# Substitutions in a minibinder against PP2A regulatory subunit A

The site on this fragment of phosphatase PP2A regulatory subunit A, from leotiomyceta, posed a problem of mixed chemistry. Aromatic and aliphatic side chains lay along its helices, interspersed with hydroxyl and charged groups. A binder had to cover the nonpolar surface while accommodating these polar neighbors.

Target sequence: MAFDWANDSIIPKVVAMGQHPNYLYRMTTCFAISTLAPVITLKMIEGSILPILDRLSKDDIPNIRFNVAKSYAVLIDILQRLPEDGTISELEKSDQAKSPSPRNQSIIQHQILPHLEQLKQDEDVDVRYFATTAAGNYGEAMQTSP

Starting 90-residue minibinder: MEEKDLKKLIELYKKVKRNADDPEKDDEDKKELLKEFKEAFDEFMDSQAEYLRAMPNFTDEQIKELVKIYGELFNDIFEDEIEEFEEEIK

The two are predicted to dock like this:
């Protein structure tokens, strides 16, 4: 209950920062995802976080785009452990998921990795570096670097 | 560690919510719990500022602005909850 409220109140504010005209606010959206990882639900990832990251992956500013790649790496790590009906913080005490659910695997392979592949072809060298590193966290480390 | 600090803050938040309805807790017990929560919140914000200050490739001026923006986000999130639990209801 309290975690559901926090996710419902927190995530809209994080998404709003991702649309702010000042790029430092948009960058803070990426940093906040890392901070909030223990309390992010699958519903928030699919409904809010992935959509705002998709938008930011096309941002004019390279610093935003490479932080999006870093945020995808965080999401890959979360999704490998996240139960479909809860948060990572709810599993810390007893039973952490040993393998990702089929739905979480599908999100990684069909939504996150394709965006990382696009970022690996980015014009900016730092964007390409962080996108390659993020893909390597899921076993895509053998992808060619420019 | 960011995960440890957030976990502590969430556990104290749960205690605040639970004890708000507990008839066995008096006002001094509730005030002490709120003080513990606010201290944990300050520690959380200090750890997040440290995280942001460790970021490479930003000027000192940019880091100060990022810390300010980050603080605005988390203050807005948690202060709304704290205002609901303060003694203004009773």
């Amino acid at each position: 209950m309290a975690f559901d409220w926090a996710n419902d109140s927190i995530i809209p504010k994080v998404v709003a920062m991702g649309q702010h005209p000042n790029y430092l606010y948009r960058m803070t959206t990426c940093f906040a995802i890392s901070t909030l990882a223990p309390v992010i639900t699958l519903k928030m990832i699919e409904g809010s976080i992935l959509p705002i990251l998709d938008r930011l992956s096309k941002d004019d500013i390279p610093n935003i785009r490479f932080n999006v790649a870093k945020s995808y790496a965080v999401l890959i790590d979360i999704l490998q452990r996240l139960p479909e009906d809860g948060t990572i913080s709810e599993l810390e005490k007893s039973d952490q998921a040993k393998s990702p659910s089929p739905r979480n695997q599908s999100i990684i392979q069909h939504q996150i990795l394709p965006h990382l592949e696009q970022l690996k072809q980015d014009e900016d060298v730092d964007v390409r570096y962080f996108a390659t590193t993020a893909a390597g966290n899921y076993g895509e480390a053998m992808q060619t670097s420019p | 560690m960011e995960e440890k600090d957030l976990k502590k803050l969430i556990e104290l938040y749960k205690k605040v919510k639970r004890n708000a309805d507990d008839p066995e807790k008096d006002d001094e017990d509730k005030k002490e719990l709120l003080k513990e929560f606010k201290e944990a919140f300050d520690e959380f914000m200090d750890s997040q500022a440290e995280y942001l200050r460790a970021m490479p490739n930003f000027t000192d001026e940019q880091i100060k602005e990022l810390v300010k923006i980050y603080g605005e986000l988390f203050n807005d999130i948690f202060e709304d909850e704290i205002e609901e639990f303060e003694e203004e209801i009773k």

All structures were computed, and every effect reported here reflects a model's assessment of the interface rather than a measurement. Each variant was built on and compared with the baseline, the best design up to that point.

## L52F

With L52F in binder helix 2, predicted affinity fell. Both leucine and phenylalanine lay against target Phe31, so the larger ring found no new partner. Binder Tyr70 also lost its hydrogen bond to the Phe31 backbone, suggesting that the added bulk disturbed nearby packing.

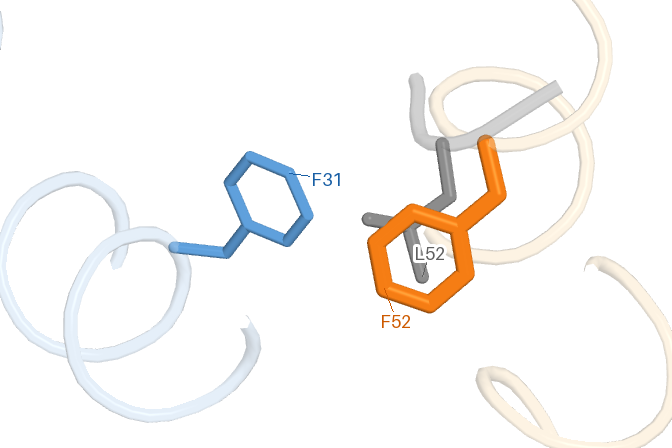
L52F beside target Phe31, with the old side chain in gray, the new one in orange and target residues in blue. Throughout, dashed lines are the polar contacts of just the one model drawn; the text follows the consensus of the predictions, so the two can differ.

## I77S

I77S, in helix 3, was predicted to be advantageous and became the baseline. Isoleucine had rested on target Ile10 and Lys13. Serine kept the Ile10 contact, packed against and hydrogen-bonded to target Trp5, and made backbone hydrogen bonds to Trp5 and target Ser9. Binder Leu73 and Phe74 also reached target Ile10. A small polar residue probably let the helix settle closer.

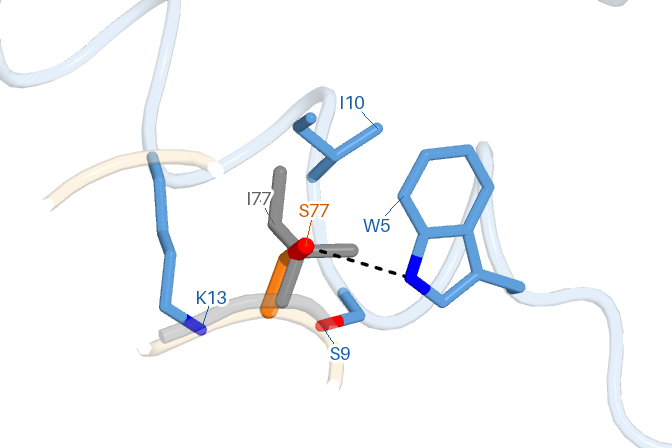
I77S with target Trp5, Ser9, Ile10 and Lys13.

## L6F/I10A

The helix 1 variant L6F/I10A was less likely to bind, by the model. Binder residue 6 kept target Leu36 and exchanged Pro38 for Thr35 and Val39. Binder residue 10, shortened to alanine, left target Trp5 and Val39 and touched Phe3 instead. This variant alone could not show which substitution was responsible.

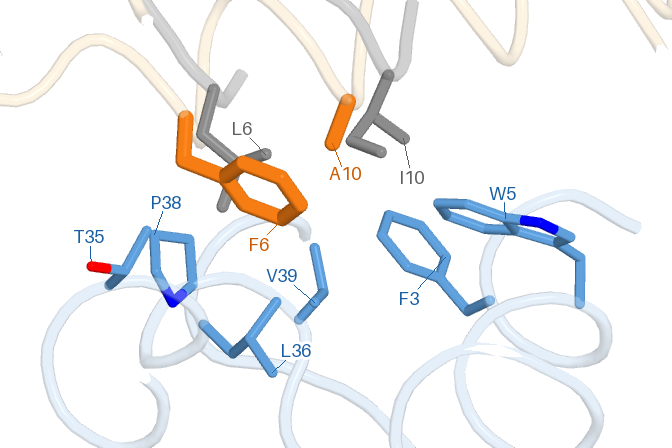
L6F/I10A with target Phe3, Trp5, Thr35, Leu36, Pro38 and Val39.

## L52I/F58W

Predicted affinity decreased with L52I/F58W. The binder's β-branched Ile52 made no steady contact, whereas leucine had reached target Phe31. In the following binder loop, Trp58 kept target Met27 but lost Leu24, as did binder Gln62. Either change of shape may have loosened the fit.

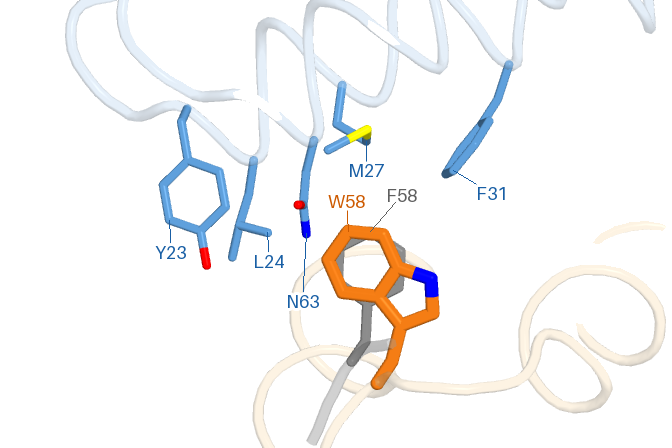
F58W with target Tyr23, Leu24, Met27 and Phe31.

## E3R/Q48F

E3R/Q48F was predicted to bind better and was carried forward. Near the binder's N terminus, Glu3 had contacted target Pro38, while arginine only grazed Ser34 and Thr35. In helix 2, Gln48 had hydrogen-bonded to target Thr35, whereas phenylalanine packed against Phe31. Binder Leu6 and Tyr70 gained packing on Thr35. The new aromatic pairing was a plausible source of the gain, although neither substitution was tested alone.

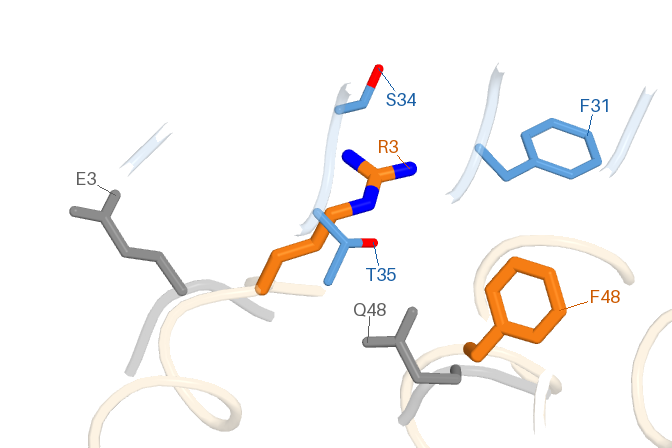
E3R/Q48F with target Phe31, Ser34 and Thr35, the old binder superimposed on the new pose.

## I10A

On its own, I10A was predicted to be damaging. Binder Ile10 had contacted target Phe3, Trp5 and Val39, but alanine scarcely reached Phe3. Binder Ser77 also lost hydrogen bonds to target Trp5 and Ser9, and binder Lys7 lost its salt bridge to target Glu92. A methyl group appeared too small to support this nonpolar cluster.

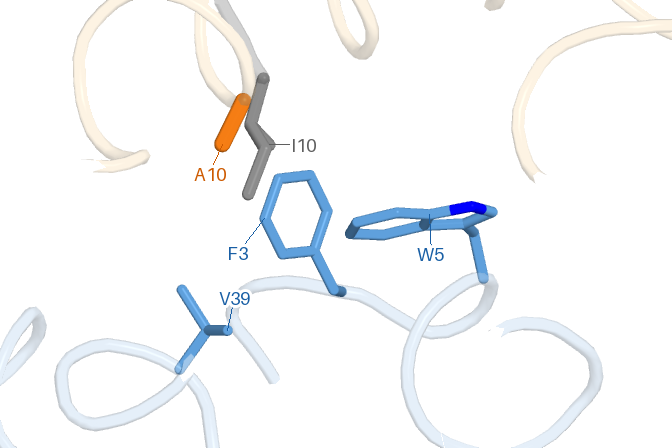
I10A with target Phe3, Trp5 and Val39.

## K14I

K14I, in helix 1, lowered predicted affinity. Lysine had lain against target Phe3, whereas isoleucine met Ala2. Target Trp5 lost its packing with binder Ile10 and Phe74 and its hydrogen bond with the Ser77 backbone. The cost may have come from this rearrangement around the tryptophan.

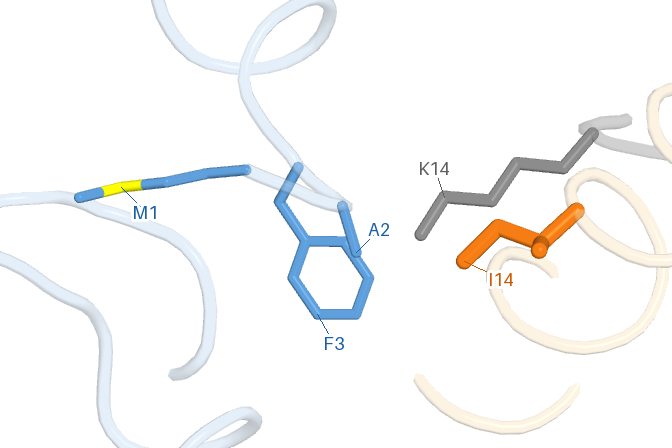
K14I with target Met1, Ala2 and Phe3.

## L6F

Predicted affinity rose with L6F alone, and the substitution joined the baseline. Phenylalanine preserved leucine's contacts with target Thr35 and Leu36 and extended to Trp5 and Val39, apparently filling a hydrophobic space more completely. This result pointed to I10A as the liability in the earlier L6F/I10A variant, although the baseline had since changed.

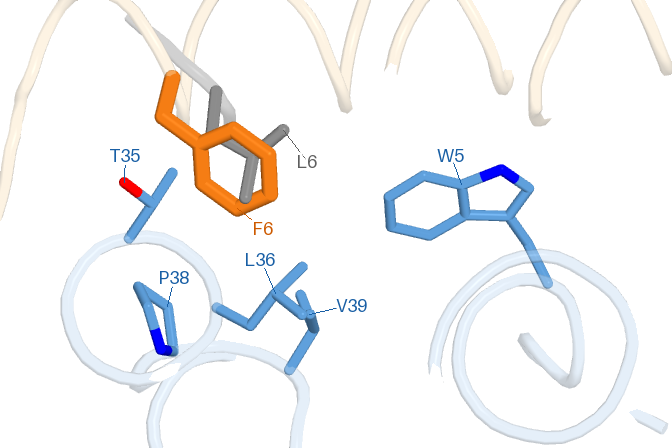
L6F with target Trp5, Thr35, Leu36, Pro38 and Val39.

## K7L

K7L, in helix 1, was predicted to be tolerated, and the baseline was retained. Lysine's salt bridge to target Glu92 gave way to leucine packing on Pro38. Binder Arg3 lost its hydrogen bond to target Thr35 and approached the like-charged target Arg81. Either the salt bridge contributed little or the new packing compensated for it.

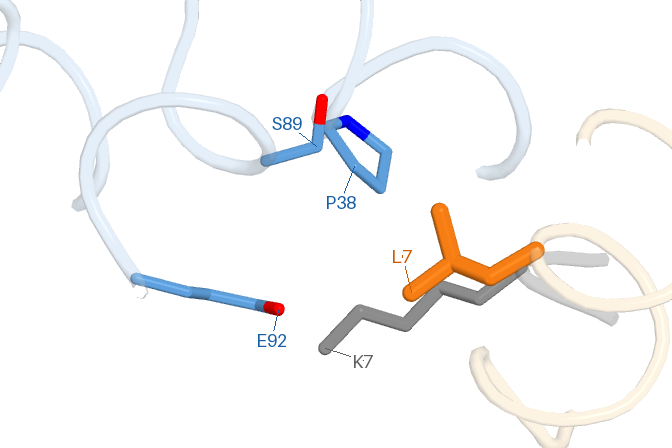
K7L with target Pro38, Ser89 and Glu92.

## E11I/F48L

E11I/F48L was far less likely to bind, by the model. Binder residue 11, in helix 1, had no steady target contact in either form. Leu48 lost the contact that phenylalanine had made with target Phe31, and binder Tyr51 lost Phe31 too. Removal of the ring was the more direct explanation, but an indirect effect of E11I could not be excluded.

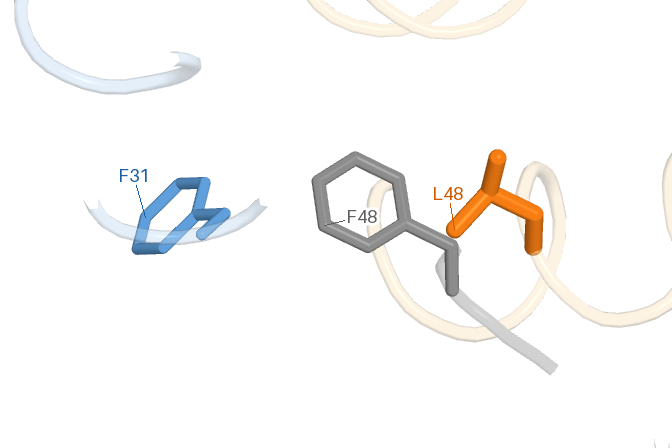
F48L beside target Phe31.

## I10A/L73F

Predicted affinity fell sharply with I10A/L73F. In binder helix 3, Phe73 retained leucine's contacts with target Ile10, Lys13, Val14 and Met17 and added Ala32. Binder Ala10 kept target Phe3 but lost Trp5, as did binder Phe6 and Phe74. Because I10A had already been unfavorable alone, the effect of L73F remained unresolved.

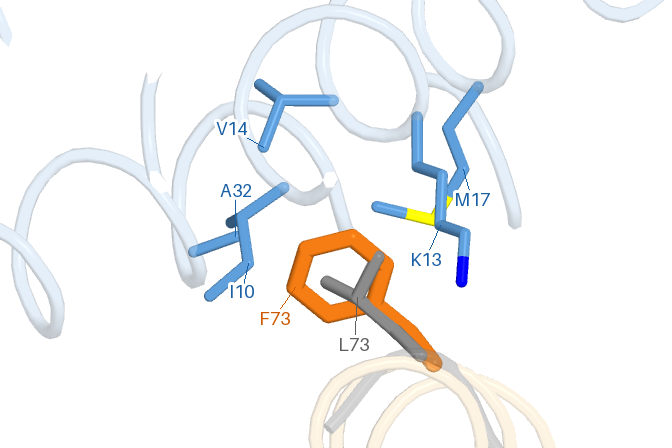
L73F with target Ile10, Lys13, Val14, Met17 and Ala32.

## N57F/S77V

N57F/S77V was predicted to bind worse. Binder loop residue 57, previously only brushing target Phe66, now packed against it. Binder Val77 still touched target Trp5 and Ile10 but lacked serine's hydrogen bonds, and binder Phe6 and Phe74 lost Trp5. Together with I77S, this suggested that a branched nonpolar residue fitted poorly here, though N57F may have contributed.

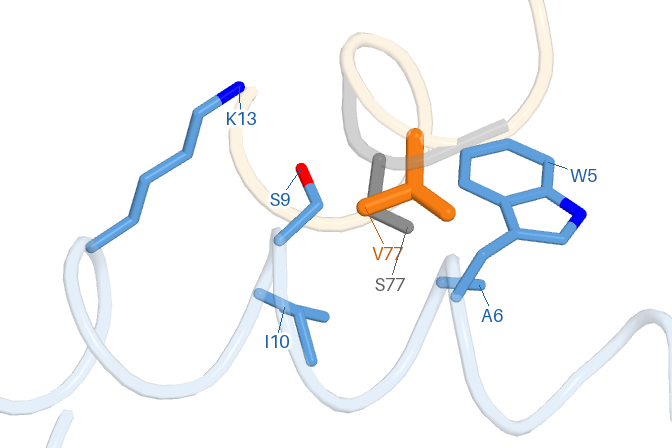
S77V with target Trp5, Ala6, Ser9, Ile10 and Lys13.

## M55E

M55E left predicted affinity essentially unchanged and was not adopted. Methionine, in the binder loop after helix 2, had made only marginal contact with target Lys70, while glutamate formed a salt bridge to it. Such a peripheral charge pair may barely repay the cost of displacing water.

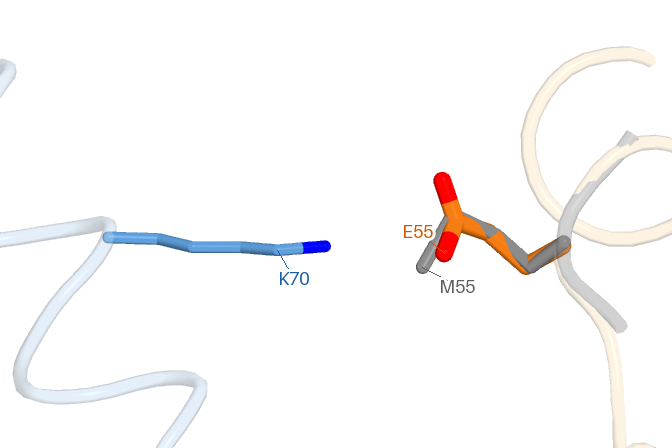
M55E beside target Lys70.

## I10A revisited

On the baseline containing Phe6, I10A decreased predicted affinity substantially. Binder Ile10 had packed against target Phe3 and Trp5, whereas alanine held no steady contact. Binder Phe74 also lost Trp5, and binder Tyr70 lost target Phe31. The larger residue at position 6 evidently did not make the isoleucine dispensable.

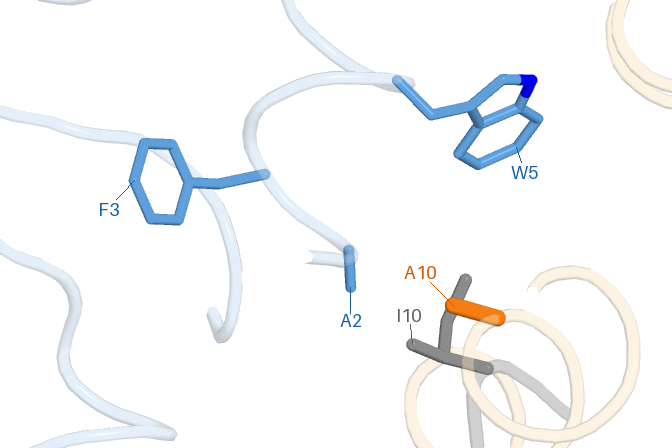
I10A with target Ala2, Phe3 and Trp5.

## Y70F

Y70F, in helix 3, was predicted to bind about as well as the baseline, which stayed in place. The ring still packed against target Thr28, Phe31 and Thr35, but the hydrogen bond to Thr35 disappeared with the hydroxyl. Binder Arg3 switched its hydrogen bonding from target Thr35 to Ser34. The tyrosine hydroxyl thus appeared optional.

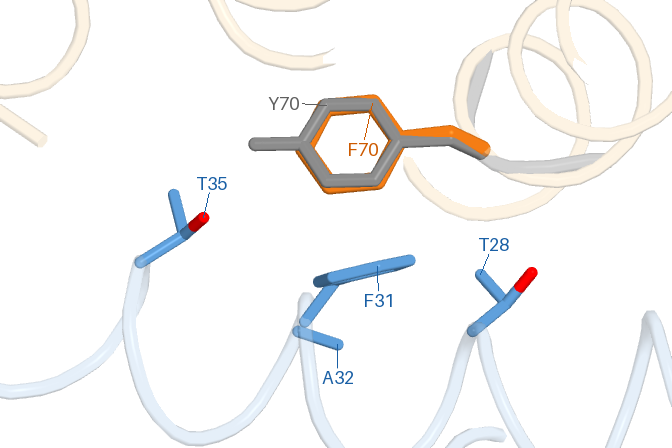
Y70F with target Thr28, Phe31, Ala32 and Thr35.

## K14D

The charge reversal K14D was predicted to be tolerated and was not carried forward. Aspartate gave up lysine's contact with target Phe3 and gained no steady partner. That contact therefore seemed dispensable, supporting the inference that K14I had acted by disturbing its neighbors.

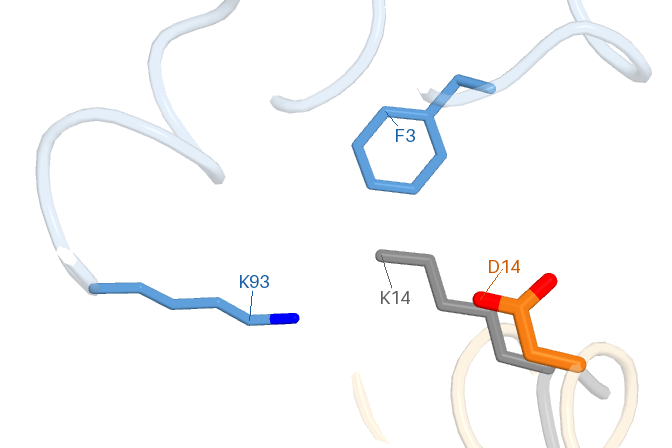
K14D with target Phe3 and Lys93.

## F6A

F6A was predicted to be severely damaging. The binder's ring had spanned target Trp5, Thr35, Leu36 and Val39, whereas alanine made only a backbone-to-backbone hydrogen bond with Thr35. Binder Ser77 also lost a hydrogen bond to Trp5. The predicted order at position 6, phenylalanine above leucine and far above alanine, was consistent with a need for nonpolar bulk.

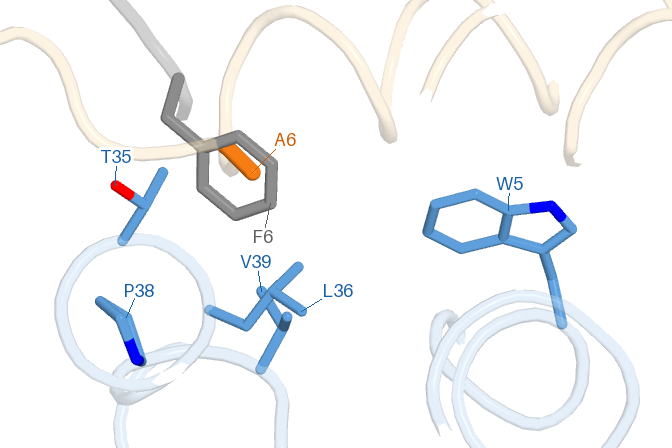
F6A with target Trp5, Thr35, Leu36, Pro38 and Val39.

## Final design and preferences of the site

The best design overall carried E3R/L6F/Q48F/I77S. It was predicted to bind far better than the starting design, with a confidently modelled interface.

Final sequence: MERKDFKKLIELYKKVKRNADDPEKDDEDKKELLKEFKEAFDEFMDSFAEYLRAMPNFTDEQIKELVKIYGELFNDSFEDEIEEFEEEIK

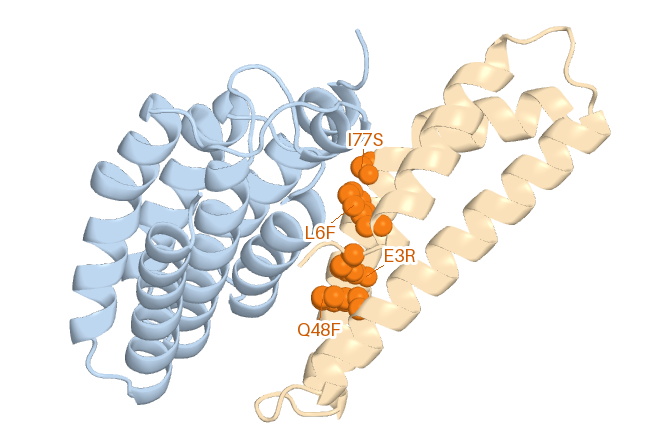
The final complex, with the target in pale blue, the binder in pale orange and side chains differing from the start as orange spheres.

The predictions favored close packing around target Trp5, with a large aromatic residue at binder position 6, a substantial aliphatic one at 10 and a small polar one at 77. Around target Phe31, they favored leucine at binder position 52 and, on evidence from paired substitutions only, phenylalanine at 48. Binder Phe58, Leu66, Ile69, Tyr70, Leu73 and Phe74 completed the modelled nonpolar face, although their individual contributions were not established.

The model was largely indifferent to the salt bridges at binder positions 7 and 55, the hydroxyl at 70 and the sign of the charge at 14. It disfavored alanine at 6 or 10, phenylalanine at 52, isoleucine at 14 and branched nonpolar residues at 77. Overall, the predictions favored filling the space around the target's Trp5 and Phe31 without crowding it.